# Side-chain replacements in a minibinder against a DUF1858 protein

The target, a DUF1858 domain-containing protein from Phyllobacteriaceae: MKQRSSINPDMVVDEIMRKWPATVAVVLRHKMLCVGCPIGTFHTVTEACREHRVDEGDFLIELELTIRGER

The starting design, a 75-residue minibinder: SLNEITLEQAEEYFRVMENKFGIELTPYDEEFRAKMQEFIRDGDYEAAYVAAEELAKFYGLSESQIRELLRILEQ

Structure prediction before any mutation:
Amino acid sequence: MKQRSSINPDMVVDEIMRKWPATVAVVLRHKMLCVGCPIGTFHTVTEACREHRVDEGDFLIELELTIRGER
Amino acid sequence: SLNEITLEQAEEYFRVMENKFGIELTPYDEEFRAKMQEFIRDGDYEAAYVAAEELAKFYGLSESQIRELLRILEQ
């Protein structure tokens, strides 16, 4: 099991989905796709969680668990 | 690795969803469609494929319907 986090809240959600495709499912469950949003497509984890009223800590945990499952 | 997915294949995926399986597009589907197209334009075909599979599951399509849709992207 990896001892360090693979991601941090300053990473762009779009890039996370491209690097770890399984994380697309996490983003979809939270309805956090921002394509077509006036604010833009390059939200960080922090910005996306704020915009969509998602708990940042919980979201990061879900992403990390998903990334570990890809390994 | 996955084969290349084209924008035409993505368009056919949505056409079949709408016309064959009767799914009416929503604002969520339009955002999803746009994201799939972005993944494809940038060559992120695995992400596009996962996105397509998750959307089909979201609408509760049967296993055979999902398989039919994904075959469009695998050609």

The site on the target is mostly helical. M17, P21, A22, V24, A25, V27 and L28 supply nonpolar surface, D14, R18 and R29 supply charges, and a loop adds K31, M32, L33 and V35. The binder faces it with helices 2 and 3 and the loop between them.

All structures and outcomes here are computed predictions, plausible but untested by experiment. Each variant is compared with the reference, the best design so far, which at first is the starting design.

## 1. D42N and A47S

Q: Binder D42, in helix 2, forms a salt bridge with target R18, and A47, in helix 3, rests on target P21. What do D42N and A47S do together?

A: Predicted affinity is much lower, and no reliable binding pose emerges. Losing the charge that pairs with R18 or adding a hydroxyl beside proline could be responsible, but the effects cannot be separated.

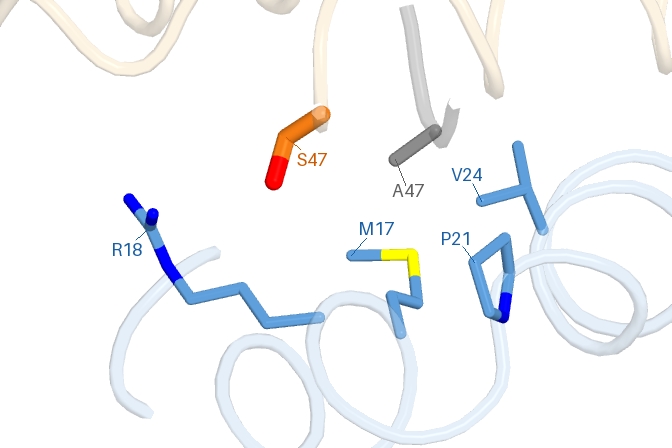
A47S is shown with target M17, R18, P21 and V24, with the old side chain gray, the new one orange and target residues blue. Dashes in these pictures mark polar contacts in a single prediction; the text counts only contacts that most of the models share.

## 2. D44F

Q: In the binder's loop, D44 lies against target R18 and forms a salt bridge with it. How does D44F fare?

A: It is expected to enhance affinity greatly, and this variant becomes the reference. F44 still lies against R18, while binder E31 gains contact with target V35 and binder E54 pairs with target R29. An aromatic ring can cover arginine's flat charged group and hydrocarbon stem, which may be worth more here than the lost salt bridge.

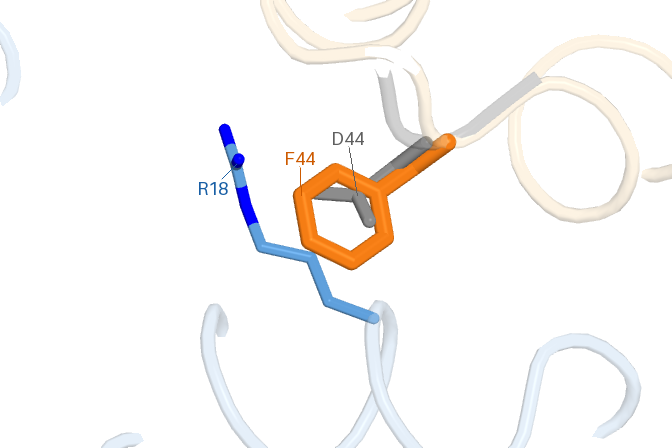
D44F is shown beside target R18.

## 3. E31H and A47Y

Q: Binder E31, in helix 2, contacts target V35, while A47 only grazes target M17, P21 and V24. What follows from E31H with A47Y?

A: The pair is predicted to be highly deleterious, and the binder cannot be placed with confidence. Tyrosine may be too large for the space around position 47, though this variant alone cannot assign blame.

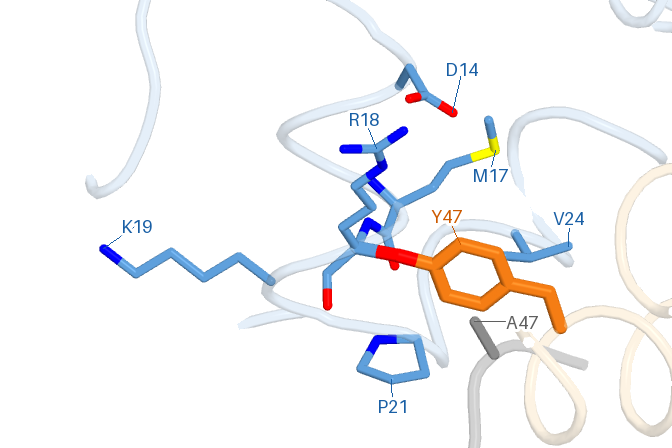
A47Y appears with target D14, M17, R18, K19, P21 and V24.

## 4. A47E

Q: Binder A47 makes only light contact with target M17, P21 and V24. What is the effect of A47E?

A: Predicted affinity is far lower. Glutamate does reach target P21 and V24, but these nonpolar residues offer its charge nothing in exchange for lost water, a likely cost. Binder E31 also loses its contact with target V35.

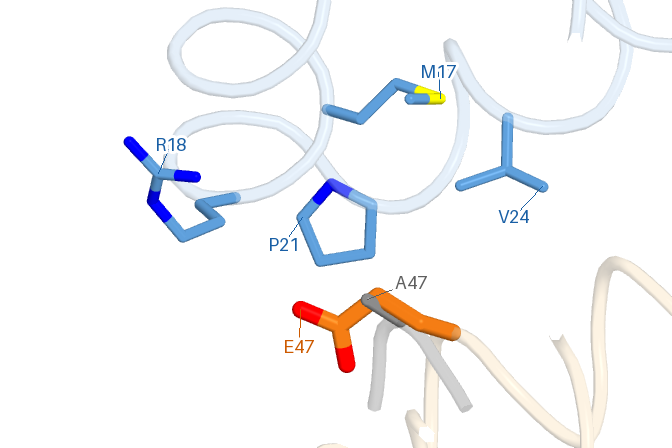
A47E is drawn with target M17, R18, P21 and V24.

## 5. A47Y

Q: What happens when A47Y alone replaces the binder's alanine near target M17, P21 and V24?

A: This is predicted to be very harmful, with no dependable pose. Tyrosine therefore does the damage without help from E31H. Taken with A47E, the result suggests that alanine's light contacts do not mean there is room to fill.

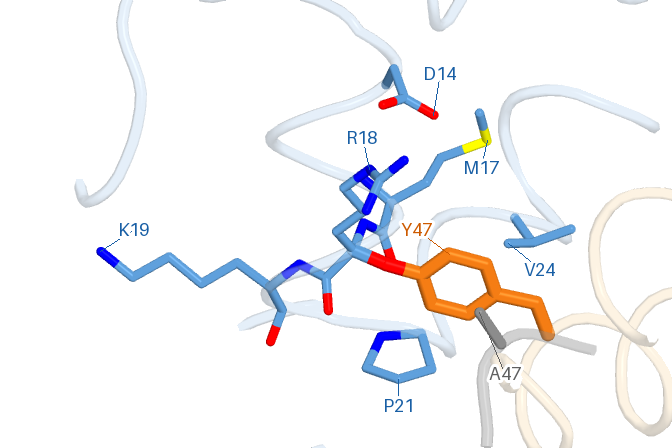
A47Y is shown among target D14, M17, R18, K19, P21 and V24.

## 6. Y28T

Q: Binder Y28, in helix 2, leans on K31 and L33 in the target's loop. How does Y28T compare?

A: It is predicted to be neutral, and the reference keeps Y28. Threonine makes no lasting contact with the target, so the tyrosine's contacts seem to bring little net benefit.

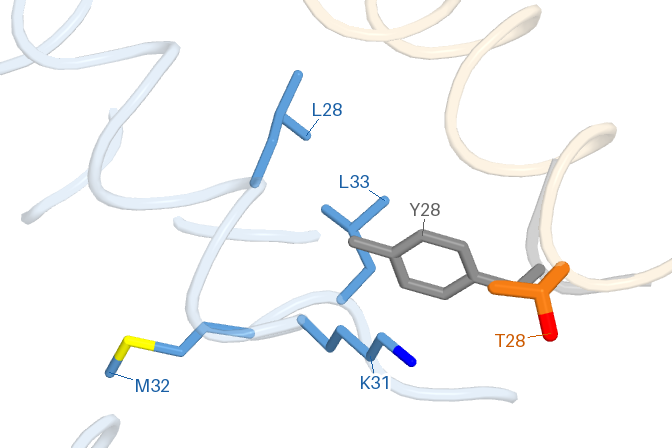
Y28T appears with target L28, K31, M32 and L33.

## 7. F44A and E54K

Q: Binder F44 touches target R18. E54, in helix 3, lies against target A25, L28 and R29 and forms a salt bridge with the last. What do F44A and E54K do?

A: They are expected to reduce affinity sharply, and the pose becomes uncertain. Alanine removes the ring beside R18, and lysine would bring a positive charge toward R29. Either or both could explain the loss.

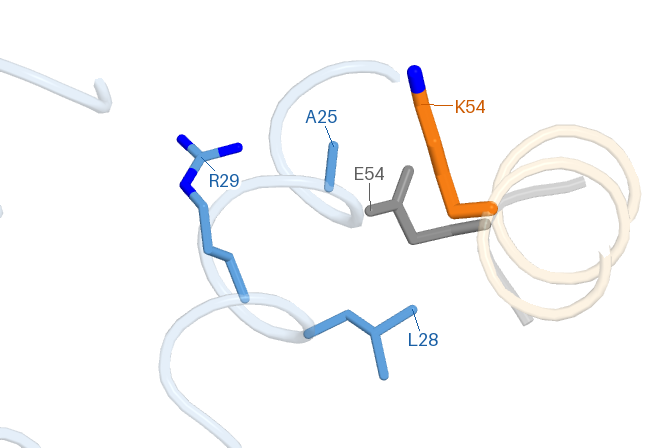
E54K is shown with target A25, L28 and R29.

## 8. K35R and E54R

Q: Binder K35, in helix 2, pairs with target D14, touches target L33 and sits near the like charge of target R18. Binder E54 pairs with target R29. How do K35R and E54R fare together?

A: Predicted affinity is much lower, and no trustworthy pose results. Repulsion from target R29 is plausible, as in variant 7, but neither variant isolates the charge reversal at position 54.

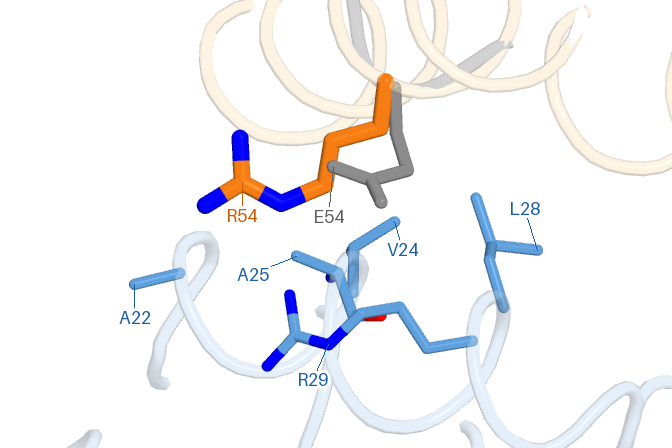
E54R is shown with target A22, V24, A25, L28 and R29, with the variant overlaid on the earlier design's pose.

## 9. E38T

Q: Binder E38, in helix 2, forms a salt bridge with target R18 but is also close to the negative target D14. What does E38T change?

A: The replacement is predicted to be harmless, though it is not carried forward. Threonine only brushes R18, and binder E31 loses contact with target V35 while binder E54 loses its salt bridge. Removing an attraction and a repulsion together may roughly cancel out.

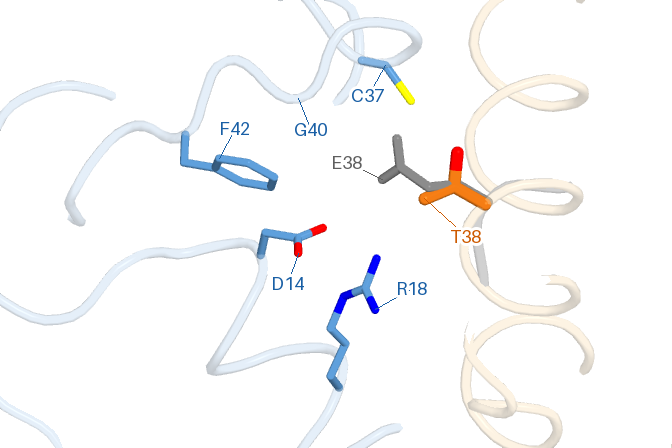
E38T is drawn with target D14, R18, C37, G40 and F42.

## 10. D42I

Q: Binder D42 both rests against target R18 and pairs with its charge. What is the result of D42I?

A: Predicted affinity is lower. Isoleucine hardly reaches R18, the pose shifts, and binder K35 loses its salt bridge with target D14. Aspartate probably helps hold helix 2 in position, which would also fit variant 1.

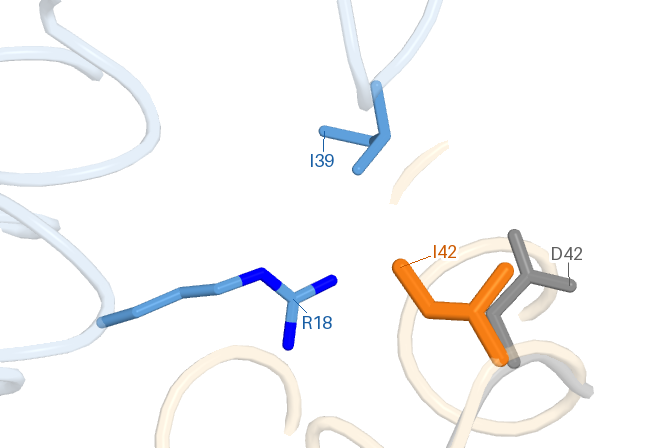
D42I is shown with target R18 and I39, with the old binder overlaid on the new pose.

## 11. E31L and F44W

Q: Binder E31 touches target V35, and binder F44 touches target R18. What comes of E31L with F44W?

A: The combination is predicted to be strongly deleterious. Leucine still meets V35 and tryptophan still meets R18, so the contacts do not explain the result.

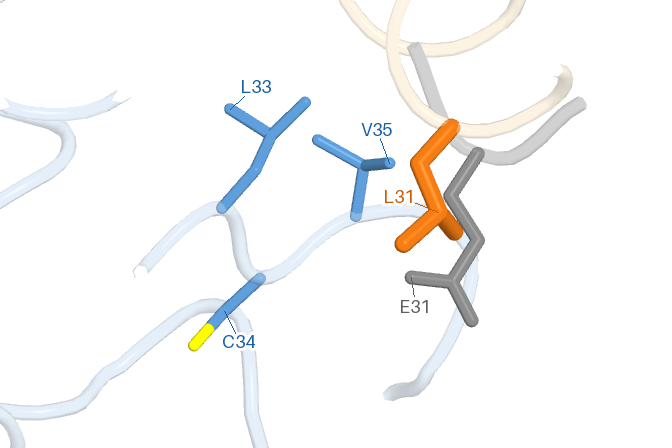
E31L appears with target L33, C34 and V35.

## 12. E31A and F58Q

Q: Binder E31 touches target V35, whereas F58, in helix 3, has no consistent target contact. How do E31A and F58Q fare?

A: Predicted affinity is higher, and both replacements enter the reference. A31 sits against target L33, and Q58 forms a hydrogen bond to the backbone of target L28. The gain may come from that bond, from a small uncharged residue beside the nonpolar loop side chains, or from both.

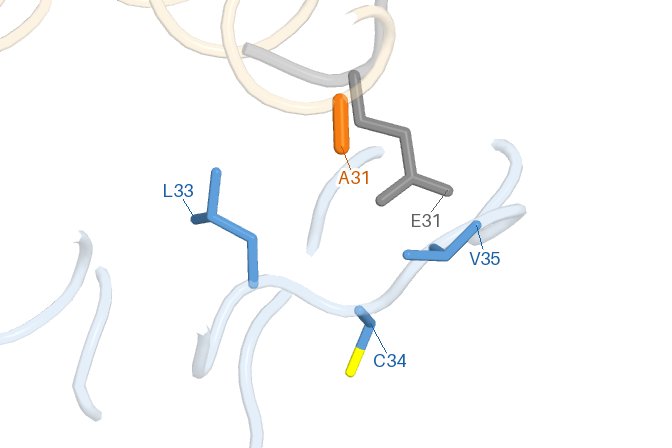
E31A is shown with target L33, C34 and V35.

## 13. F39S

Q: Binder F39, in helix 2, nestles against target M17, R18 and V24. What does F39S do?

A: It is expected to reduce affinity greatly. Serine keeps no stable target contact, and packing changes at binder F32, D42 and V50. The ring probably anchors the interface by covering nonpolar surface that a small polar side chain cannot reach.

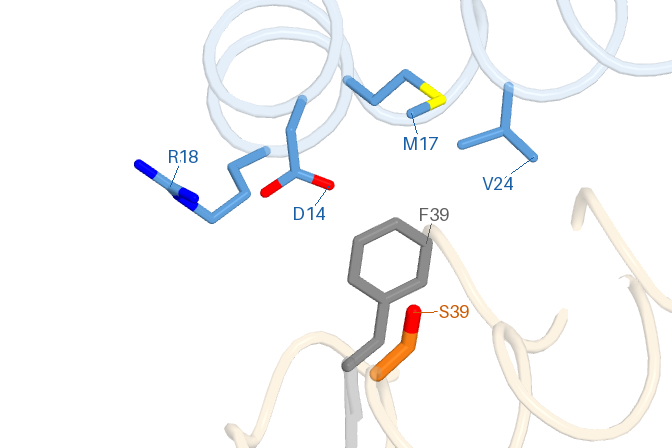
F39S is drawn with target D14, M17, R18 and V24.

## 14. F44W

Q: Binder F44 lies against target R18. What is the effect of F44W on its own?

A: It is predicted to be very harmful. Tryptophan keeps the R18 contact, but packing is lost between binder F39 and target M17, binder D42 and target R18, and binder V50 and target V24. The larger ring may displace its neighbors, and it may also account for variant 11.

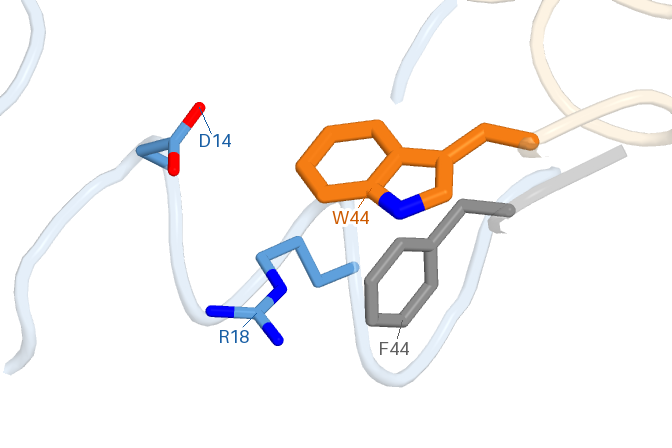
F44W appears with target D14 and R18.

## 15. F32I

Q: Binder F32, in helix 2, contacts target L28 and L33. How does F32I compare?

A: It is predicted to be beneficial, and this variant becomes the reference. Isoleucine meets the same leucines, so the contacts alone give no reason. A compact, branched side chain may simply fit them better.

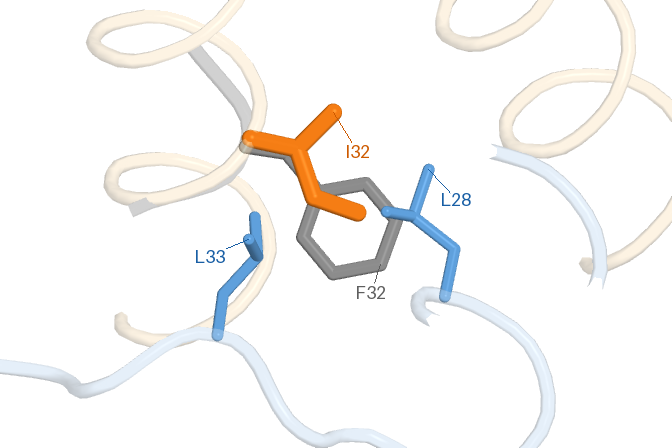
F32I is shown with target L28 and L33.

## 16. Q58E

Q: In the current reference, binder Q58 only skims target L28, R29 and K31. What follows from Q58E?

A: Predicted affinity is about the same, and Q58 stays. Glutamate forms a salt bridge with target K31, but competition from water may leave that pairing with little net value.

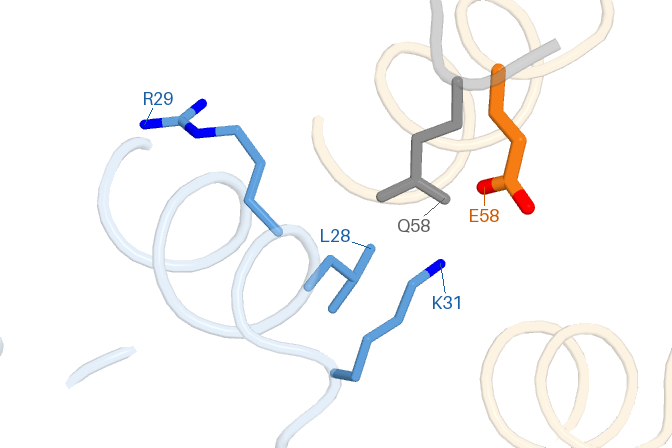
Q58E is drawn with target L28, R29 and K31.

## The best design and what the target favors

Variant 15 is the best overall. It carries E31A, F32I, D44F and F58Q, its interface is modelled with confidence, and its predicted affinity is much higher than that of the starting design.

Its sequence: SLNEITLEQAEEYFRVMENKFGIELTPYDEAIRAKMQEFIRDGFYEAAYVAAEELAKQYGLSESQIRELLRILEQ

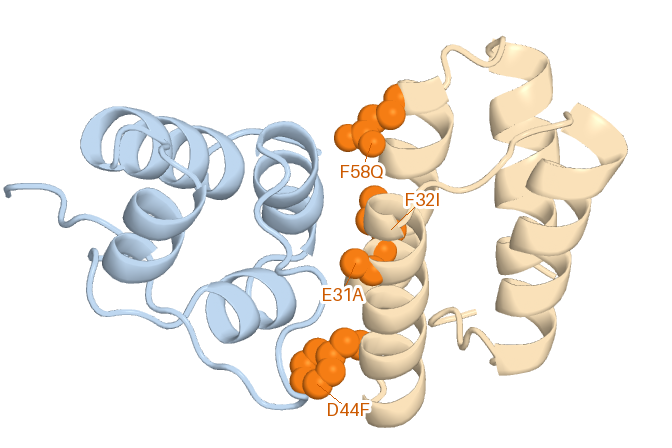
The whole final complex is shown with the target pale blue, the binder pale orange and side chains that differ from the start as orange spheres.

The predictions favor a binder that surrounds target R18 and covers the nonpolar surface next to it. Phenylalanine at binder position 39 spans target M17, R18 and V24, aspartate at 42 pairs with R18, and phenylalanine at 44 suits R18 far better than aspartate or tryptophan does. Position 47 does best as alanine, and isoleucine at 32 is preferred to phenylalanine against target L28 and L33.

Paired replacements give weaker support for keeping binder K35 opposite target D14 and binder E54 opposite target R29, and for combining A31 with Q58. Binder positions 28 and 38 tolerate threonine, and 58 tolerates glutamate.

The predictions argue against bulk or charge at 47, a small polar residue at 39, tryptophan at 44, loss of the acid at 42 and, less certainly, a positive charge at 54.